Biochemist: The target is large ribosomal subunit protein eL30 from Pyrobaculum calidifontis.

Target sequence: MIDIGRELQVAINTGKVIIGLRETKKSLLTGAPKLVIIAANAPRWAREDIEYYAKLAGVPIFTFPGSSIELGAAAKRPHKIMALAVVDPGQSEILKLVEHA

Starting nanobody, numbered sequentially: DVQLVESGGGLVQPGGSLRLSCAASGRTSSLKAMGWFRQAPGKEREFIGAIILKIDAIYYALSEKGRFTISRDNSKNTLYLQMNSLRPEDTAVYYCAATRGQLSVTAEDYDYWGQGTLVTVSS

This is the structural model for those sequences.
């Protein structure tokens, strides 16, 4: 049983997570991320942009069930977060959110 | 099709606990998420939390302060809501919901609903 909010905080505290839409796209070009999380209210242009880069990098995307306000709050940040990239899950089980074929 | 039946509601004193159950039956193999909502008198349905069934990943509403816990029994195809430290403000009809889509905080994204179970917290 995985608590999504708690695992995100563990990843931030014990691993390496890149915050923000622009920074997430930049990180995908380096091949570092293992997972991208995008807010449910991301506009189509932002989602399509992230999907394009994530597909090129072979990185799975998880849609956070809440808005960018809620994703920011779940990450304990004072601002909205449209997208973030998990580079190192640390002690978290956050990578279990993505399905394996 | 899918049928959801809630049970376990009732009258409880402030500070008390209740465990709600939601039994799912029918063509449940297509479901991707199940969760709990509540509706207090005169208010819109409020998301409590939900589970992604394939990976057992739970998301709780940000307003939730750890008094409620979602769990399930795979052998009985049943979702639970354990409610502790209940307050009068928790008085509401509690609904179980399920979807073939992604887990969502938005009630309109859920395809199947139970009839609800009333929880009354009164001193």
């Amino acid at each position: 049983m995985i608590d999504i909010g708690r695992e995100l905080q563990v990843a931030i505290n014990t691993g390496k997570v890149i915050i923000g839409l622009r920074e997430t796209k930049k990180s995908l070009l380096t091949g570092a991320p293992k997972l991208v999380i995008i807010a449910a209210n991301a506009p189509r242009w932002a989602r399509e942009d992230i999907e394009y880069y994530a597909k090129l990098a072979g990185v799975p995307i998880f849609t956070f069930p809440g808005s960018s306000i809620e994703l920011g709050a779940a990450a304990k940040r004072p601002h909205k977060i449209m997208a973030l990239a998990v580079v190192d899950p640390g002690q978290s089980e956050i990578l279990k959110l993505v399905e394996h074929a | 099709d899918v049928q959801l039946v809630e049970s376990g509601g009732g009258l409880v004193q402030p500070g008390g606990s209740l465990r709600l159950s939601c039994a799912a039956s029918g063509r449940t193999s297509s479901l991707k998420a199940m969760g709990w909502f509540r509706q207090a008198p005169g208010k819109e349905r409020e998301f409590i939390g939900a589970i992604i069934l394939k990976i057992d990943a739970i998301y709780y509403a940000l307003s939730e302060k750890g008094r409620f816990t979602i769990s399930r029994d795979n052998s009985k195809n049943t979702l639970y809501l354990q409610m502790n430290s209940l307050r009068p403000e928790d008085t509401a009809v509690y609904y179980c919901a399920a979807t073939r889509g992604q887990l969502s905080v938005t009630a309109e994204d859920y395809d199947y609903w139970g009839q609800g179970t009333l929880v009354t917290v009164s001193s």

Structural biologist: Every structure and change in binding we discuss is a prediction, not a measurement.

Biochemist: In the binder's CDR2, I51 and D56 rest against target M1, D56 shares a backbone hydrogen bond with target I2, and K54 has no steady partner. Would I51L, K54Y and D56L hurt how this binder sticks?

Structural biologist: No, likely no real effect in the prediction, so the starting nanobody remains our template. Y54 packs against and hydrogen-bonds with target H100, L51 still meets M1, and L56 keeps the I2 bond but leaves M1. Gains and losses may cancel.

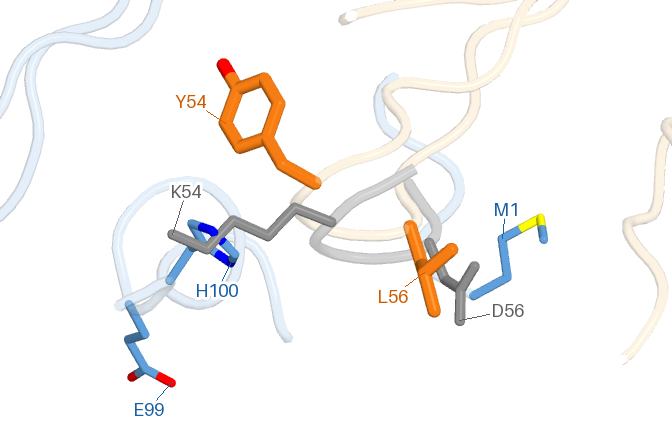
D56L and K54Y near target M1, E99 and H100, with old side chains gray, new ones orange and target residues blue. Each close-up shows one of several predicted models, with close polar atoms joined by dashes; a bond that most other predictions lack is treated as absent in the text.

Biochemist: Binder I58 touches target M1 and pairs with the backbone of I2 and I4, S104 grazes target P65, and K54 is free. Does combining K54N, I58V and S104Y hurt binding?

Structural biologist: Yes, it hurts predicted binding badly. No reliable arrangement of the complex emerges, so contacts cannot tell us which mutation is responsible.

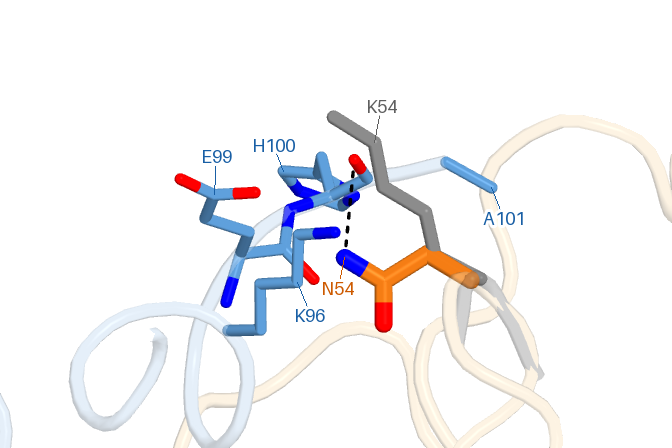
K54N with target K96, E99, H100 and A101, the template overlaid on the new pose.

Biochemist: Binder S30, in CDR1, has no stable contact, while L103, in CDR3, lies against target P65. Will the target be bound less tightly after S30R and L103I?

Structural biologist: No, it is predicted to be bound far more tightly, and this becomes the template. I103 still meets P65, and binder V105 gains a backbone hydrogen bond to that proline. Isoleucine branches close to the backbone and may steady the loop for pairing. R30 makes no lasting contact, though I cannot exclude a contribution.

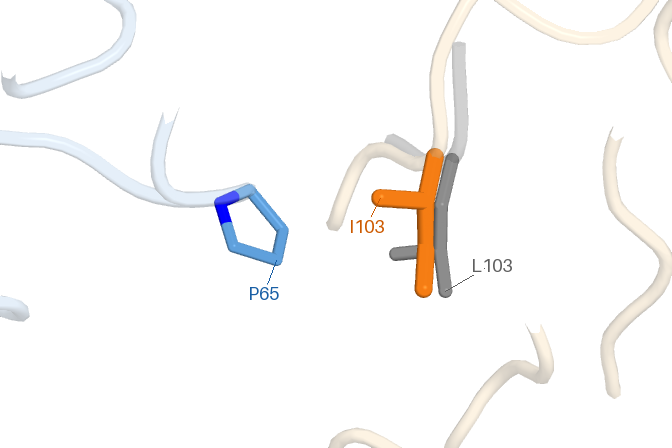
L103I beside target P65.

Biochemist: In CDR2, I52 sits against target F62 and A57 against target I4. Would I52Y and A57V hurt how the binder sticks?

Structural biologist: Yes, they're predicted to hurt a great deal, leaving the binder's placement uncertain. Both side chains grow and might crowd this hydrophobic patch.

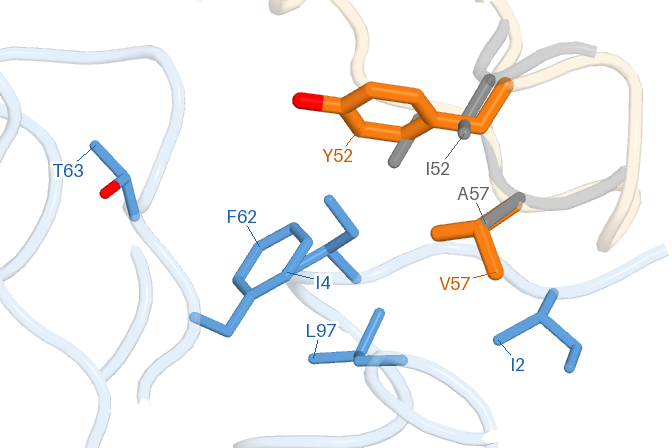
A57V and I52Y with target I2, I4, F62, T63 and L97.

Biochemist: Binder I58 lies along the target's N-terminus, and V105 touches target P65 and G66 besides making its backbone bond. Does I58V with V105T hurt binding?

Structural biologist: Yes, modelled binding is weaker. V58 keeps the backbone pairing and touches target M1 and D3, but T105 trades P65 and G66 for a hydrogen bond to target E70. Binder Y59 also leaves target I4. Losing the P65 bond may be the main cost.

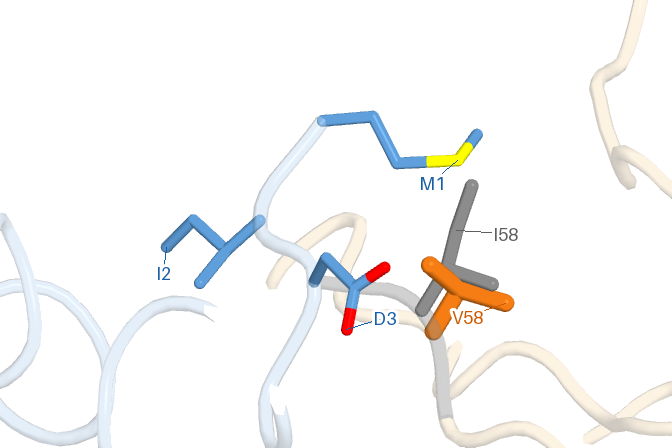
I58V beside target M1, I2 and D3.

Biochemist: Binder I55 contacts target L97, A57 contacts I4, and I58 contacts M1. Will the target be bound less tightly after I55E, A57M and I58V?

Structural biologist: Yes, far less tightly by prediction, with no trustworthy binding geometry. A charge beside leucine or a long side chain replacing alanine could each be unfavorable.

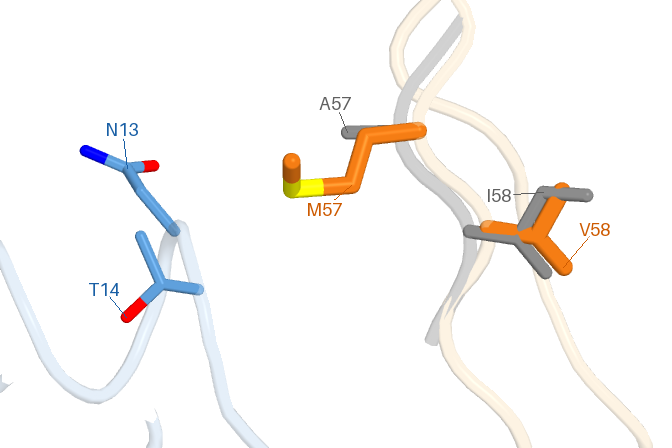
A57M and I58V with target N13 and T14, the template overlaid on the new pose.

Biochemist: In this template, I51 only brushes target M1, and Q102 in CDR3 just reaches target T63. Would I51F and Q102I hurt how the binder sticks?

Structural biologist: Yes, they're predicted to hurt severely. The binder cannot be placed with confidence, and those faint original contacts don't explain so large a loss.

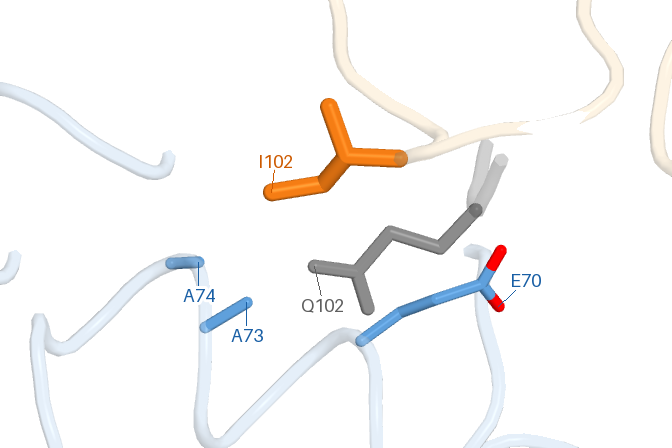
Q102I with target E70, A73 and A74, the template overlaid on the new pose.

Biochemist: Binder S104 skims target P65, while V105 both packs and bonds there. Does S104T with V105S hurt binding?

Structural biologist: Yes, computed binding falls sharply. T104 and Q102 reach target A40, and S105 hydrogen-bonds to target E70, but binder positions 103 and 105 both let go of P65. The loop seems to shift toward partners that don't compensate.

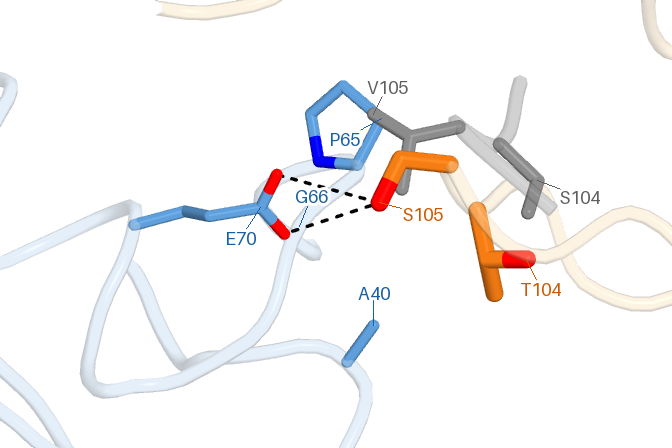
V105S and S104T with target A40, P65, G66 and E70.

Biochemist: Binder A57 meets target I4, and V105 covers target P65 and G66. Will the target be bound less tightly after A57F and V105A?

Structural biologist: Yes, much less tightly in the prediction, and the complex is poorly defined. Phenylalanine may not fit at 57, while alanine offers the proline less surface.

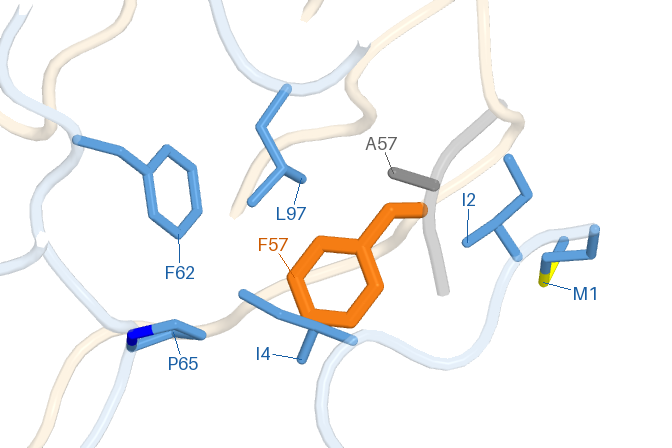
A57F with target M1, I2, I4, F62, P65 and L97.

Biochemist: Binder K54 grazes target H100, and I58 touches target M1 while pairing with I2 and I4. Would K54R and I58V hurt how the binder sticks?

Structural biologist: No, they're expected to help slightly, actually, and both enter the template. R54 reaches target A101, while V58 preserves the pairing and adds target D3. That extra contact may explain the gain. It also suggests valine was not the main problem in earlier designs.

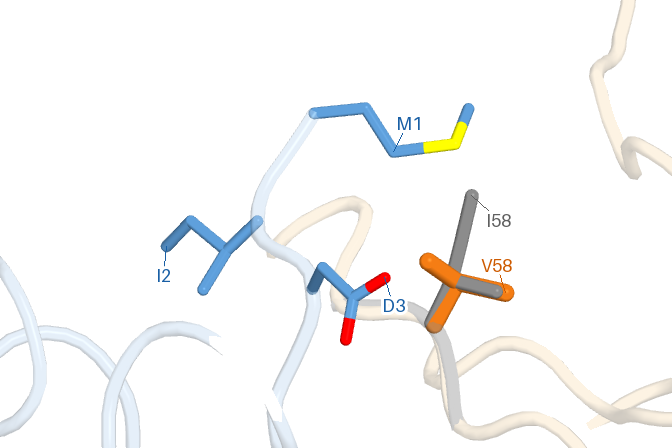
I58V with target M1, I2 and D3.

Biochemist: Binder I51 now rests on target M1, Y59 on I4, F64 and P65, and I103 on P65. Does combining I51V, Y59F and I103F hurt binding?

Structural biologist: Yes, predicted binding suffers greatly. All three keep their partners, but binder V105 loses its bond and packing with P65, and Q102 loses a hydrogen bond to target T63. Perhaps the ring at 103 displaces its neighbors.

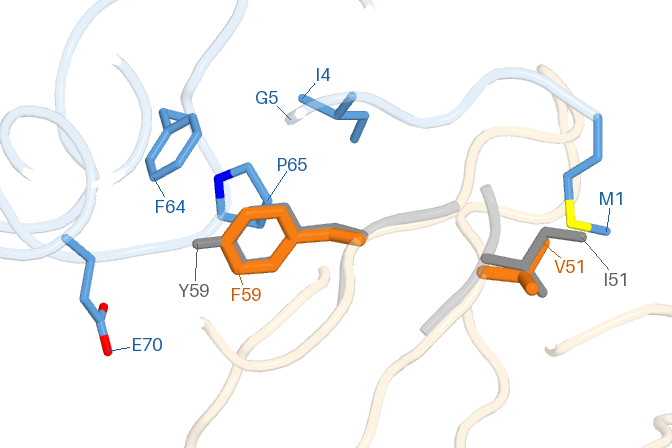
Y59F and I51V with target M1, I4, G5, F64, P65 and E70.

Biochemist: Binder D56 touches target M1 and bonds to the I2 backbone, while I103 sits on target P65. Will the target be bound less tightly after D56W and I103V?

Structural biologist: Yes, far less tightly, as modelled. Those contacts survive, and binder R54 gains a bond to target H100. However, Q102 loses its T63 bond, V105 its P65 packing, and framework L62 its contact with target E70. Again, the cost may lie with residues that were not mutated.

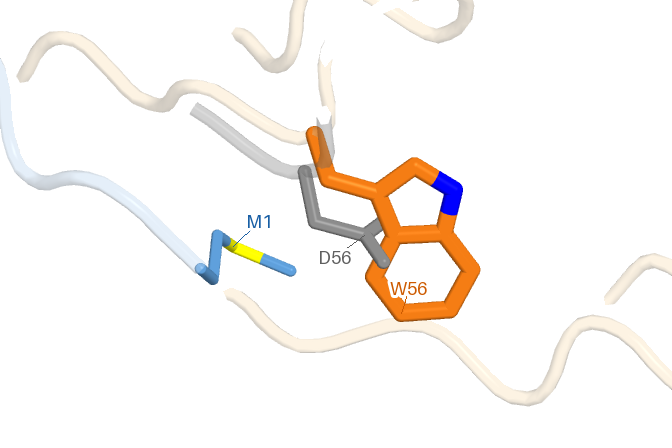
D56W beside target M1.

Biochemist: Binder I55 leans on target L97, V105 holds target P65 and G66, and T106 has no steady partner. Would I55V, V105T and T106V hurt how the binder sticks?

Structural biologist: No, they're predicted to help, and this becomes the template. V55 only grazes target I2 and K96, V106 stays free, and R54 gains a hydrogen bond to the target's L97 backbone. This time T105 keeps the P65 backbone bond and packing. Threonine is shaped like valine, but whether it stays there seems to depend on the surrounding sequence.

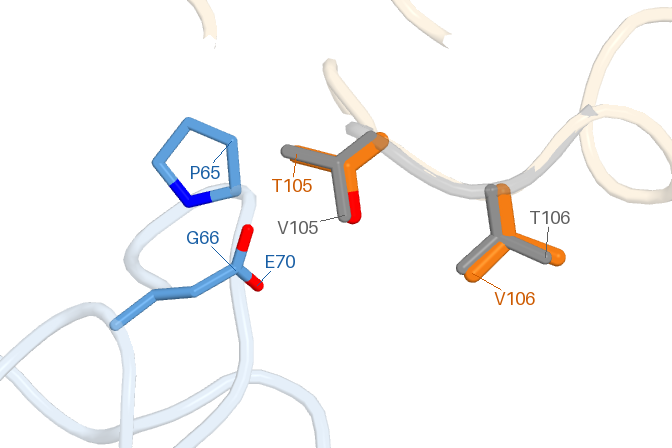
V105T and T106V with target P65, G66 and E70.

Biochemist: Binder I103 and T105 both lie against target P65, with T105 making the backbone bond. Does I103L with T105N hurt binding?

Structural biologist: Yes, it hurts computed binding. L103 still touches the proline, and N105 hydrogen-bonds to its backbone and to target E70, but the backbone-to-backbone link is gone. Bonds from a flexible side chain may be a poor substitute.

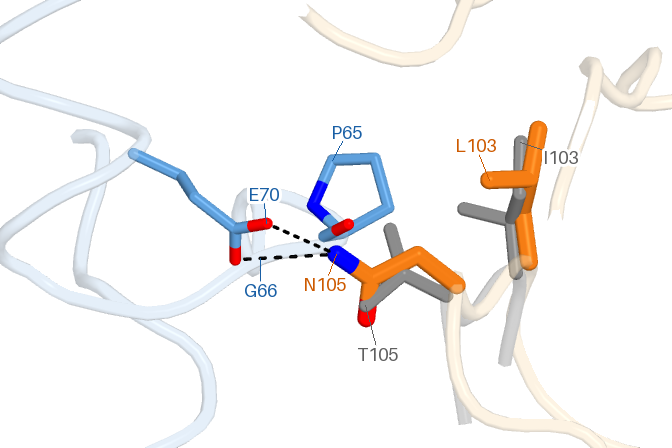
T105N and I103L with target P65, G66 and E70.

Biochemist: Binder V58 contacts target M1 and D3 alongside its backbone pairing, S104 brushes target P65, and T105 bonds to it. Will the target be bound less tightly after V58A, S104T and T105N?

Structural biologist: Yes, the predicted hold is far weaker, with no dependable pose. Disturbing the CDR2 and CDR3 anchors together may be too much.

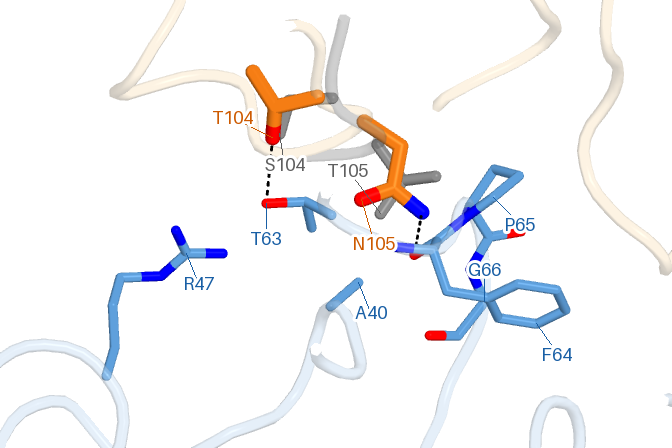
T105N and S104T with target A40, R47, T63, F64, P65 and G66, the template overlaid on the new pose.

Biochemist: Binder R54 hydrogen-bonds to the target backbone at L97 and E99, and D56 pairs with target I2. Would R54Y and D56G hurt how the binder sticks?

Structural biologist: Yes, a large loss is predicted, and the binder's position becomes unclear. Tyrosine probably cannot reproduce arginine's bonds, and glycine may loosen the paired backbone.

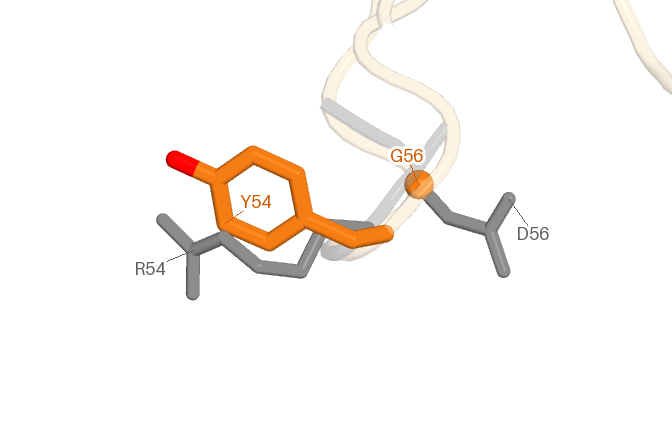
R54Y and D56G, the template overlaid on the new pose, with no target residue close enough to draw.

Biochemist: Binder Q102 hydrogen-bonds to target T63, while I103 and T105 hold target P65. Does combining Q102E, I103M and T105S hurt binding?

Structural biologist: Yes, modelled binding weakens. E102 keeps the T63 bond, M103 the packing and S105 the backbone bond. Serine adds another bond to P65 but no longer packs there, and binder Y60 leaves target D3. Threonine's missing methyl group could matter, as could the other changes.

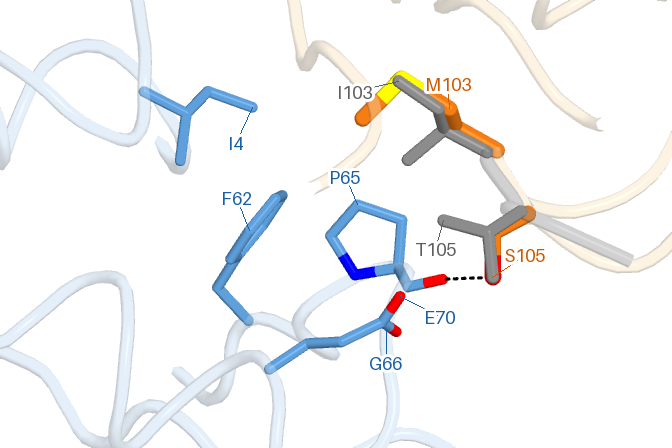
T105S and I103M with target I4, F62, P65, G66 and E70.

Biochemist: Binder R30 has no stable contact, Q102 bonds to target T63, and I103 meets target P65. Will the target be bound less tightly after R30S, Q102E and I103L?

Structural biologist: Yes, less tightly by prediction. S30 stays free and L103 keeps P65, but E102 disengages and T105 loses both its bond and packing with P65. This fits the idea that I103 positions the loop, although no design changes it alone.

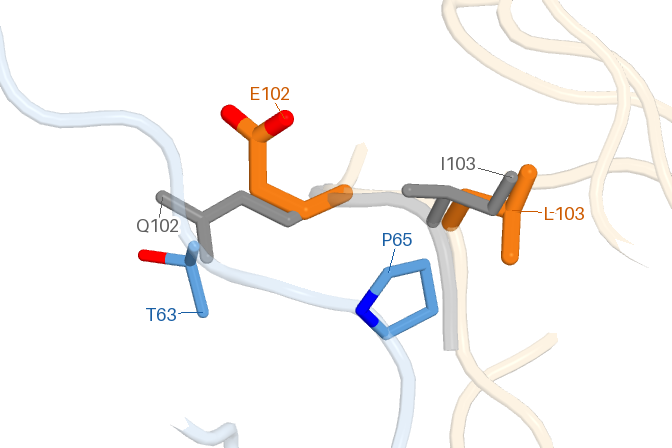
I103L and Q102E with target T63 and P65.

Biochemist: Which design comes out best overall?

Structural biologist: The template carrying S30R, K54R, I55V, I58V, L103I, V105T and T106V. It has a confidently modelled interface and is predicted to bind far better than the starting nanobody.

Its sequence: DVQLVESGGGLVQPGGSLRLSCAASGRTSRLKAMGWFRQAPGKEREFIGAIILRVDAVYYALSEKGRFTISRDNSKNTLYLQMNSLRPEDTAVYYCAATRGQISTVAEDYDYWGQGTLVTVSS

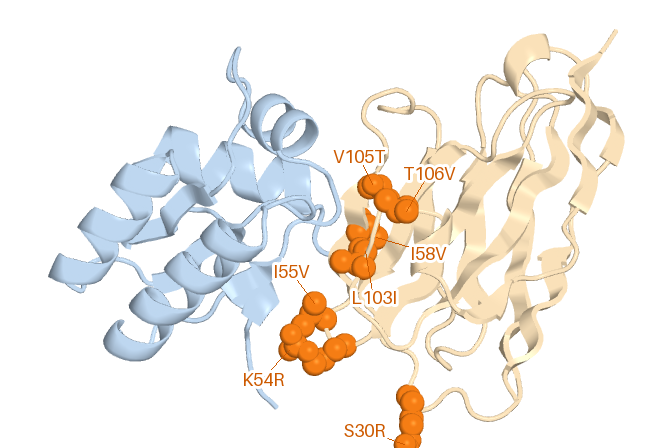
The whole final complex, with the target pale blue, the binder pale orange and side chains that differ from the start as orange spheres.

Biochemist: So what does this target want from a binder?

Structural biologist: The predictions favor two backbone anchors with close packing around them. In CDR2, positions 56 and 58 pair with target I2 and I4, with valine or isoleucine at 58 and a small alanine at 57. Binder I51, I52 and Y59 supply hydrophobic surface for target M1, F62, F64 and P65, while R54 donates hydrogen bonds to the target's C-terminal backbone. Framework Y60 meets target D3, and L62 meets target E70 and A73.

In CDR3, they favor glutamine at 102 for target T63, isoleucine at 103, and valine or threonine at 105 held against target P65 by a backbone bond. They disfavor designs that enlarge 57 or exchange that bond for a side-chain bond to target E70. Because the mutations come in groups, each preference is an inference, but preserving both anchors appears to matter more than adding contacts around the edges.